The target was the RCK C-terminal domain of the putative transport protein YpAngola_A3793 from Yersinia pestis bv. Antiqua.

Target sequence: AFDSSYGQNRELLQTMNVAVRNPNLHGLSVQDVPLLNSDEVVCSRLKRGDLLMVPMPATVIEIGDYLHLVGQRDALEKVRLVVGE

Starting minibinder sequence: NEEEAAAALFTGAPEDEATIKRIARMLAKQGLNAEEIFDQIKHFMPESQYEEARRIIEEYIRENQ

Co-folded model of the target and the binder:
């Protein structure tokens, strides 16, 4: 059995703000990008110009959108690399 | 710059109820109870929302246990 886990601070939720710069995501909905809807990441807000919204699964992503993400560090980093940076 | 301005707009804003439930689901799957979940997410919301967030988390746990 695997029981050598130590008190790593695994419950640290973090936030990250990511600009959508990957052109392959332009025109896809949030539900089409599983990394944004996993059990490891929540996209809590989407900013498009001056509009701030709570994205729905059908919300279409555009280049230049700014996403507010909540989740664990490793998962957030994967999303950032795919989405924009 | 726009990225810093966007971050400022997100900071301290109340979280949407659906978002709180998704985070609660995420942490409950890791074994956290309602109080532990609240302790993790309170840092992402204003104190004025704390009572609402507690209620949302407790209802989620009760409904999904």
């Amino acid at each position: 059995a695997f029981d050598s886990s130590y008190g790593q601070n695994r419950e640290l939720l973090q936030t990250m703000n990511v600009a959508v710069r990957n052109p392959n995501l332009h025109g896809l909905s949030v539900q089409d990008v599983p990394l944004l809807n996993s059990d490891e990441v929540v996209c809590s807000r989407l900013k498009r110009g001056d509009l701030l919204m709570v994205p729905m699964p059908a919300t279409v992503i555009e280049i230049g959108d700014y996403l507010h993400l909540v989740g664990q560090r490793d998962a957030l980093e994967k999303v950032r690399l795919v989405v924009g940076e | 710059n726009e990225e810093e301005a966007a971050a400022a707009l997100f900071t301290g804003a109340p979280e949407d109820e659906a978002t709180i439930k998704r985070i609660a689901r995420m942490l409950a799957k890791q074994g956290l109870n309602a109080e532990e979940i609240f302790d993790q997410i309170k840092h992402f919301m204003p104190e004025s929302q704390y009572e609402e967030a507690r209620r949302i988390i407790e209802e989620y746990i009760r409904e999904n246990q």

All structures and effects on binding were computed predictions, presumably reasonable estimates but not measurements.

## Round 1

Threonine 11 to asparagine: predicted binding improved over the starting design. Neither side chain held a steady target contact from this site in the binder's first helix. Nearby, binder Ala6 gained packing against target Lys47, and binder Phe10 against target Leu67, so the benefit may have been indirect. Asn11 was carried forward.

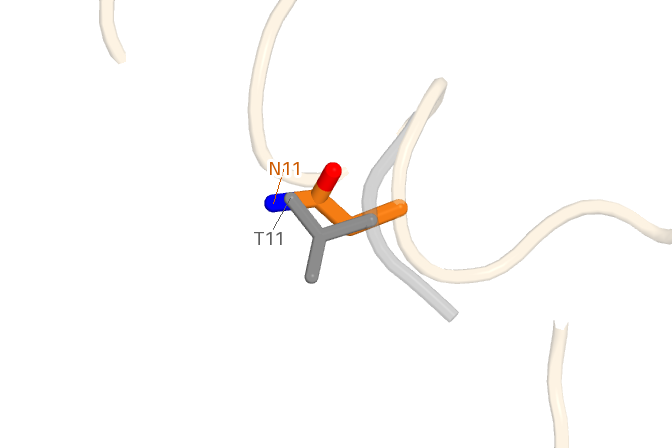
Threonine 11 to asparagine, with the old side chain gray and the new one orange; target residues, blue in close-ups, were too distant to draw. Each close-up shows one of several predicted models, with close polar atoms joined by dashes; only those that persist from model to model count as bonds in the text.

## Round 2

The verdict on glutamate 36 to tyrosine was essentially unchanged predicted binding. This third-helix position traded a salt bridge with target Arg10 for packing against target Phe2, and binder Arg25 lost its salt bridge to target Asp39. The aromatic contact may have offset the lost charge pairs. Glu36 was retained.

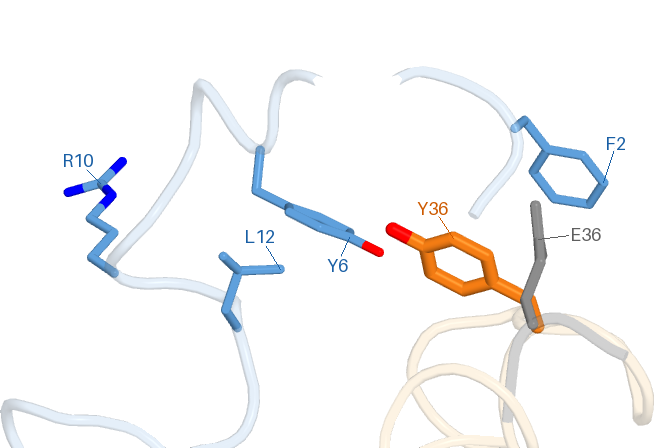
Glutamate 36 to tyrosine, with target Phe2, Tyr6, Arg10 and Leu12.

## Round 3

With glutamate 2 to serine, glutamate 15 to leucine and glutamate 35 to aspartate, the binder was predicted to bind more avidly. In the loop after the first helix, Leu15 packed against target Arg45, replacing a salt bridge, plausibly by using the arginine's nonpolar stem. Binder position 2 lost its contact with target Tyr66, and position 35 had no steady contact before or after. This round did not separate the three substitutions, and all were kept.

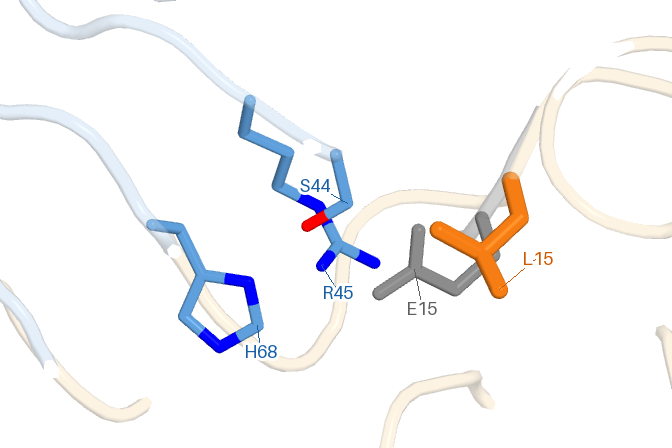
Glutamate 15 to leucine, with target Ser44, Arg45 and His68.

## Round 4

Alanine 13 to valine and glutamine 30 to lysine were evaluated together. Modelled binding was about as strong as in the best design so far. In the binder's loop, Val13 preserved a backbone hydrogen bond to target Arg45 and added packing against target Leu52. In its second helix, Lys30 lay against target Gln72 without the glutamine's hydrogen bond. Neither was adopted.

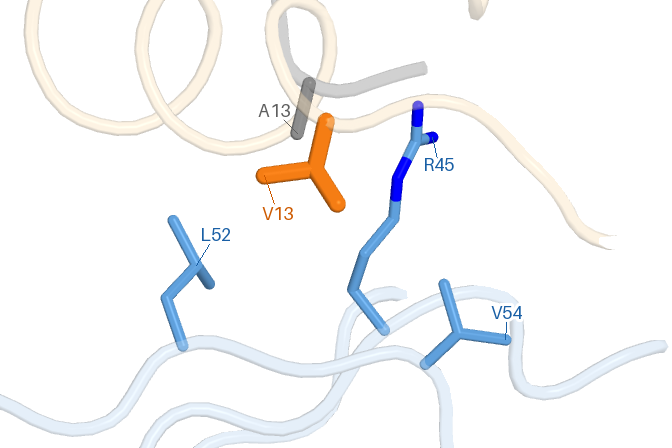
Alanine 13 to valine, with target Arg45, Leu52 and Val54.

## Round 5

The mutant combining isoleucine 23 to leucine and glutamine 30 to lysine was expected to bind much as the best design so far did. From the second helix, Leu23 covered target Val42 and Val70 as isoleucine had, suggesting that this hydrophobic patch accepted either isomer. Binder Lys30 exchanged a hydrogen bond for packing against target Leu12 and Gln72. The pair was set aside.

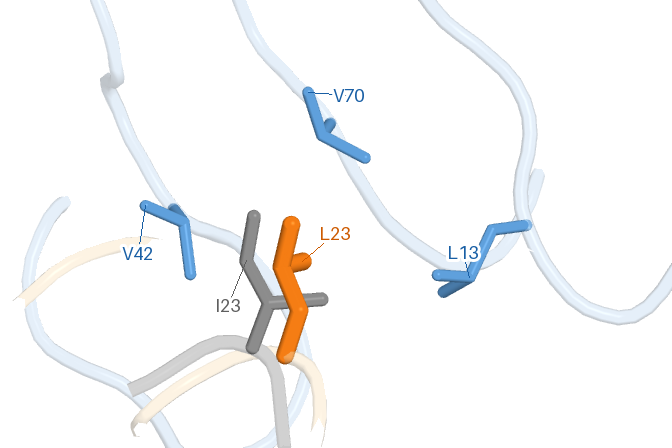
Isoleucine 23 to leucine, with target Leu13, Val42 and Val70.

## Round 6

Alanine 6 to methionine with isoleucine 23 to leucine: predicted binding deteriorated relative to the best design so far. Binder Met6 reached target Asn17, Lys47 and Tyr66, where alanine had no steady contact, and Leu23 still met target Val42 and Val70. However, binder Gln30 lost its hydrogen bond to target Gln72, and binder Met26 left target Gly71. These contacts did not clearly explain the decline, and neither substitution was kept.

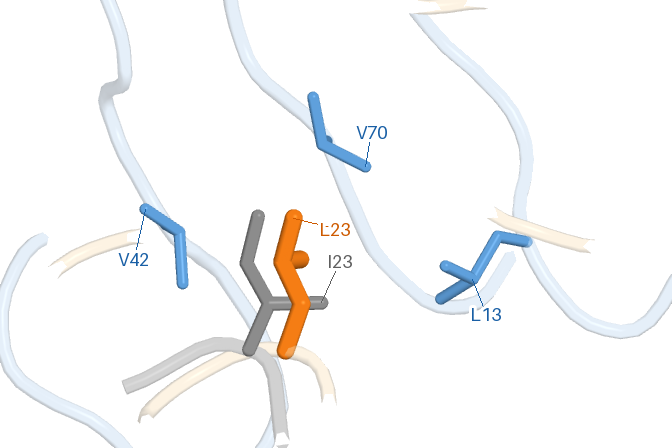
Isoleucine 23 to leucine, beside target Leu13, Val42 and Val70.

## Round 7

For leucine 15 to glutamine with glutamine 30 to threonine, the computed verdict was reduced binding. Binder Gln15 still rested against target Arg45, but with a more polar side chain. The shorter Thr30 only grazed target Leu12 and Gln72, losing the hydrogen bond to the latter. Either change could have contributed, and both were discarded.

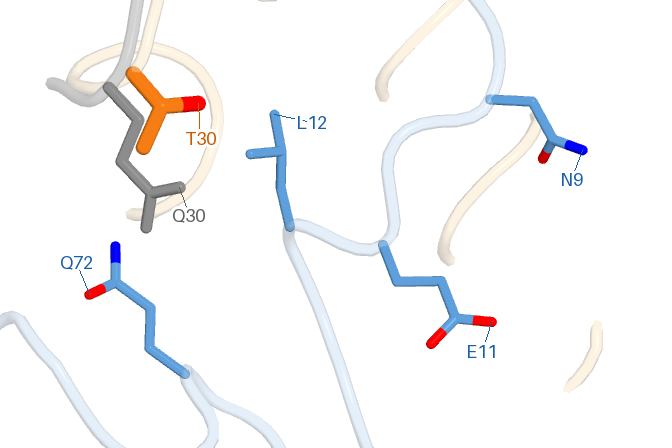
Glutamine 30 to threonine, with target Asn9, Glu11, Leu12 and Gln72.

## Round 8

With glutamine 30 to lysine alone, the binder was predicted to bind about as before. Packing against target Gln72 again replaced the hydrogen bond, which suggested that the bond was dispensable when a long side chain maintained contact. Gln30 stayed in the binder.

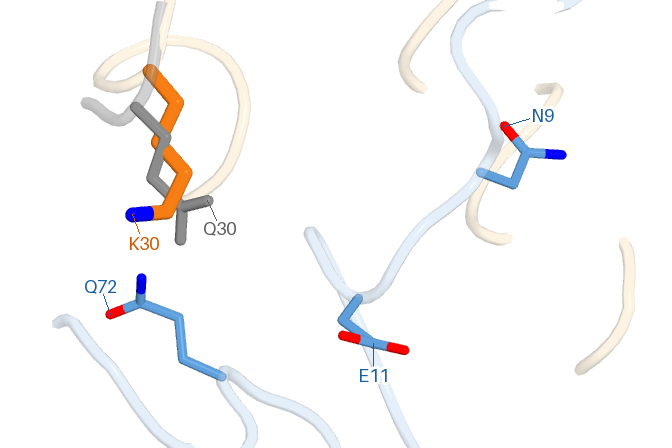
Glutamine 30 to lysine, with target Asn9, Glu11 and Gln72.

## Round 9

Methionine 26 to leucine, leucine 27 to valine and glutamate 36 to aspartate were evaluated. Predicted binding roughly matched that of the best design so far. In the second helix, Leu26 kept contact with target Glu40 but shifted from target Asp39 and Gly71 to the hydrophobic Leu13, Val42 and Val70. Binder Val27 still touched target Leu13, whereas the shorter Asp36 lost the salt bridge to target Arg10. Gains and losses may have balanced, and none of the three was kept.

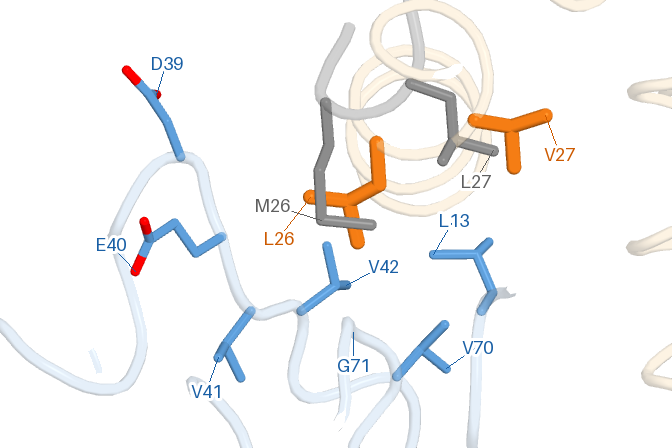
Methionine 26 to leucine and leucine 27 to valine, with target residues including Leu13, Glu40, Val42 and Val70.

## Round 10

The leucine 15 to glutamate mutant was expected to bind less avidly than the best design so far. The restored glutamate made only marginal contact with target Ser44, Arg45 and His68, and binder Ala13 lost its backbone hydrogen bond to target Arg45. This reversal isolated one substitution from round 3 and suggested that nonpolar packing suited the site better than an opposite charge. Leu15 was retained.

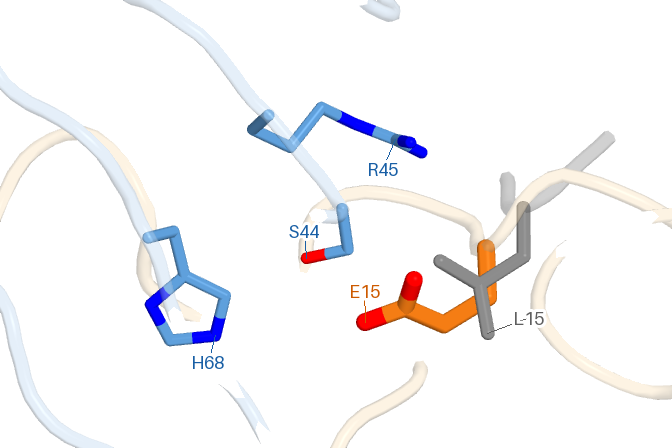
Leucine 15 to glutamate, with target Ser44, Arg45 and His68.

## Round 11

Isoleucine 23 to leucine, phenylalanine 44 to leucine and glutamate 51 to arginine: predicted binding held about steady. In the third helix, Leu44 lost target Leu13 but kept target Thr15, Val70 and the backbone hydrogen bond to Arg45, so the aromatic ring appeared unnecessary. Binder Leu23 preserved the isoleucine's contacts, and position 51, in the fourth helix, had no steady partner either way. The set was not adopted.

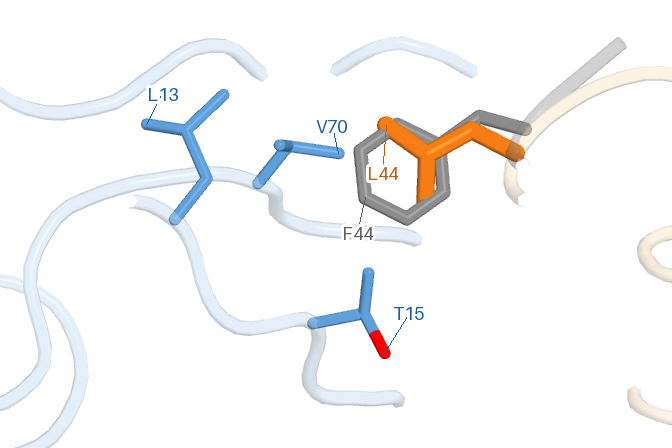
Phenylalanine 44 to leucine, with target Leu13, Thr15 and Val70.

## Round 12

The verdict on isoleucine 23 to glutamine, glutamine 30 to lysine and phenylalanine 44 to tyrosine was greatly reduced predicted binding. The binder could not be placed reliably, so its new contacts were unknown. Because Lys30 alone had been neutral, a plausible cause was added polarity at binder position 23, 44 or both, which had faced the hydrophobic surface around target Val70. All three were discarded.

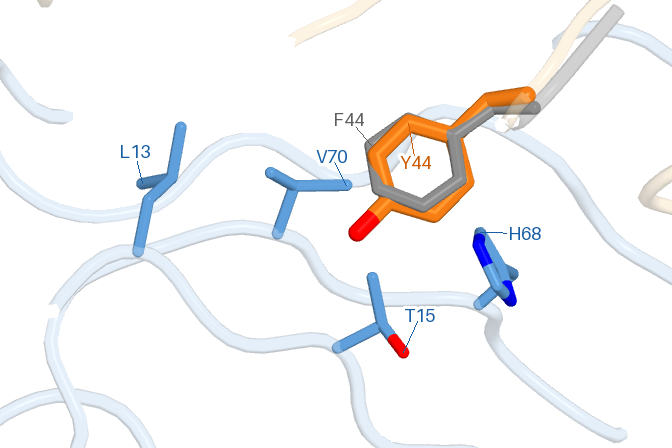
Phenylalanine 44 to tyrosine, with target Leu13, Thr15, His68 and Val70.

## Round 13

With alanine 6 to methionine, alanine 7 to asparagine and alanine 13 to valine, the binder was predicted to bind far more avidly. Two first-helix positions without steady contacts became engaged: Met6 packed against target Asn17 and Tyr66, and Asn7 hydrogen-bonded to that same Asn17, as did binder Glu3. Binder Val13 added packing against target Leu52 and kept its backbone bond to target Arg45.

Met6 and Val13 had each appeared in combinations that brought no gain, so the amide pairing of Asn7 may have mattered, but no variant isolated it. All three were carried forward.

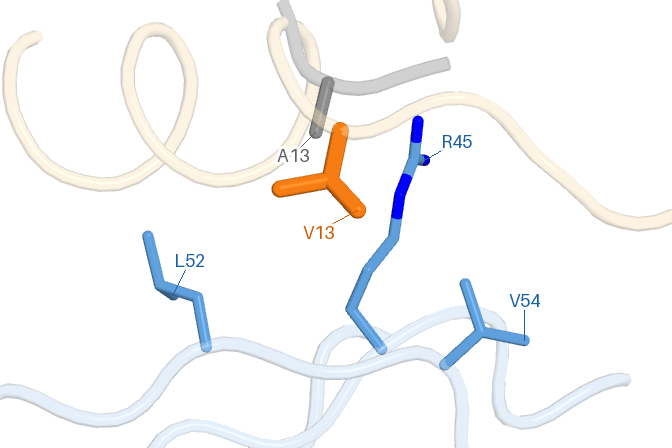
Alanine 13 to valine, beside target Arg45, Leu52 and Val54.

## Round 14

Leucine 9 to glutamate and phenylalanine 44 to leucine were evaluated. Modelled binding was stronger than in the best design so far. In the first helix, Leu9 had only brushed target Lys47 and Leu52, whereas Glu9 formed a salt bridge with the former and packed against the latter. Binder Leu44 kept target Val70 and the backbone bond to Arg45, but lost target Leu13 and Thr15. The new charge pair was a plausible source of the gain, although it was not tested alone. Both substitutions were kept.

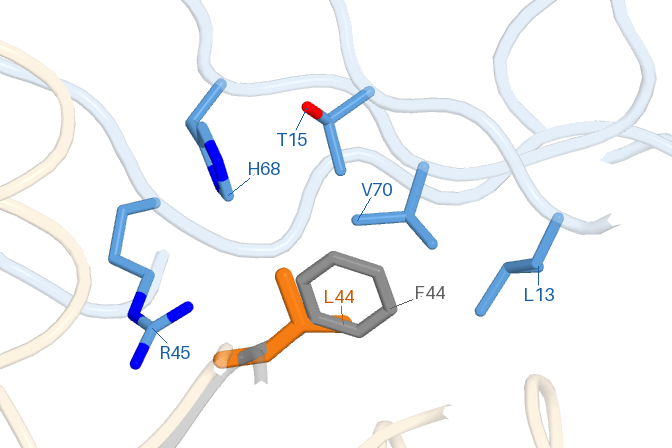
Phenylalanine 44 to leucine, with target Leu13, Thr15, Arg45, His68 and Val70.

## Round 15

The mutant carrying proline 14 to glutamate, aspartate 16 to tyrosine and glutamate 36 to leucine was expected to bind less avidly than the best design so far. In the loop, Tyr16 touched target Met56 as well as Val54, while position 14 remained at the fringe of target Arg45 and Val54. Binder position 36 had no steady contact before or after. Binder Phe10 lost target Leu46 and Tyr66, perhaps because the loop was less constrained without proline, though the cause was unresolved. None was kept.

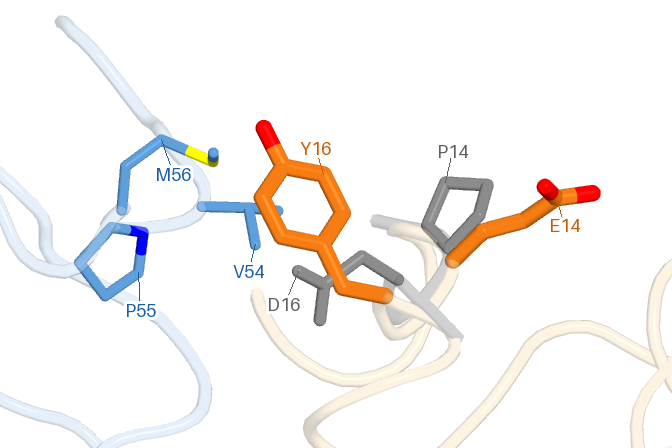
Aspartate 16 to tyrosine and proline 14 to glutamate, with target Val54, Pro55 and Met56.

## Round 16

Isoleucine 23 to leucine, leucine 27 to valine and methionine 45 to alanine: computed binding stayed roughly level. Binder Leu23 kept target Val42 and Val70 but lost target Leu13, which Val27 still covered. Loop position 45 only skimmed target Arg45 with either side chain. The patch again seemed tolerant of conservative hydrophobic exchanges, and the design was left unchanged.

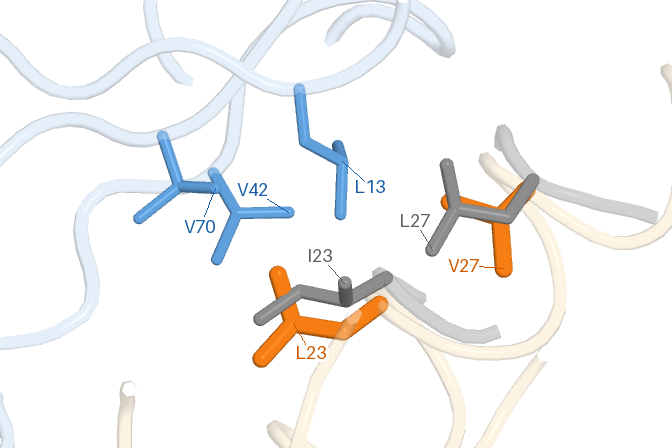
Isoleucine 23 to leucine and leucine 27 to valine, with target Leu13, Val42 and Val70.

## Round 17

The verdict on arginine 25 to glutamate was little change in predicted binding. This second-helix position lost its salt bridge to target Asp39 and instead put a like charge beside it. The contacts did not explain the tolerance, although exposure to water can weaken both attraction and repulsion. Arg25 was retained.

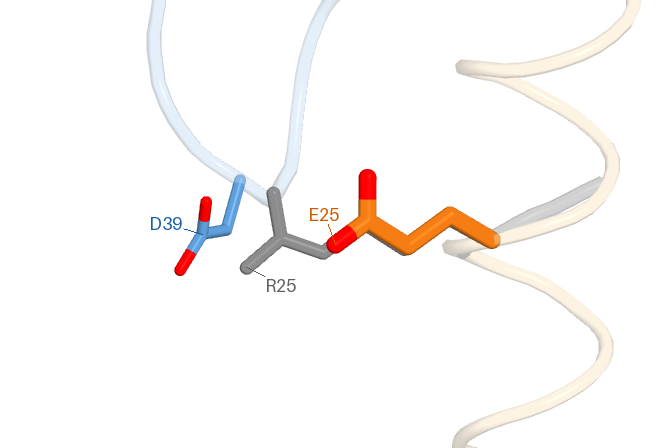
Arginine 25 to glutamate, with target Asp39.

## The final design and what the predictions favored

The best design overall came from round 14, accumulated the substitutions of rounds 1, 3, 13 and 14, and was predicted to bind far better than the start, with a confidently modelled interface.

Final sequence: NSEEAMNAEFNGVPLDEATIKRIARMLAKQGLNADEIFDQIKHLMPESQYEEARRIIEEYIRENQ

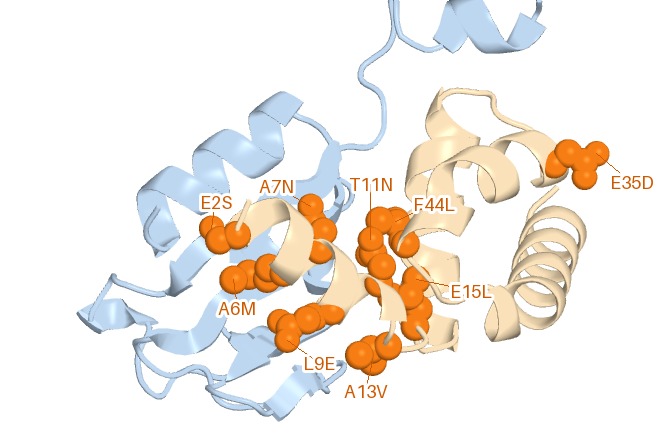
The final complex, with the target pale blue, the binder pale orange and the side chains that differ from the start as orange spheres.

The predictions favored a first helix that combined packing with matched polar groups. Binder Phe10, never varied, made broad contacts that included target Arg45, Lys47, Leu52 and His68. Around it, the preferred combination placed methionine at 6 against target Tyr66, asparagine at 7 bonded to target Asn17, and glutamate at 9 paired with target Lys47. Asparagine at 11 helped without a steady contact. In the loop, the favored design had nonpolar valine at 13 against target Leu52 and leucine at 15 against target Arg45, which also bonded to the binder backbone at 10, 13 and 44.

Over target Leu13, Val42 and Val70, the predictions favored keeping binder positions 23, 26, 27 and 44 hydrophobic, with some freedom of shape. Glutamine or lysine served at 30, and the salt bridges from 25 and 36 appeared dispensable. They disfavored glutamate at 15 and, as combinations, glutamine at 15 with threonine at 30, methionine at 6 with leucine at 23, and the joint replacement of 14, 16 and 36. Above all, they argued against bringing polar groups to 23 and 44 together.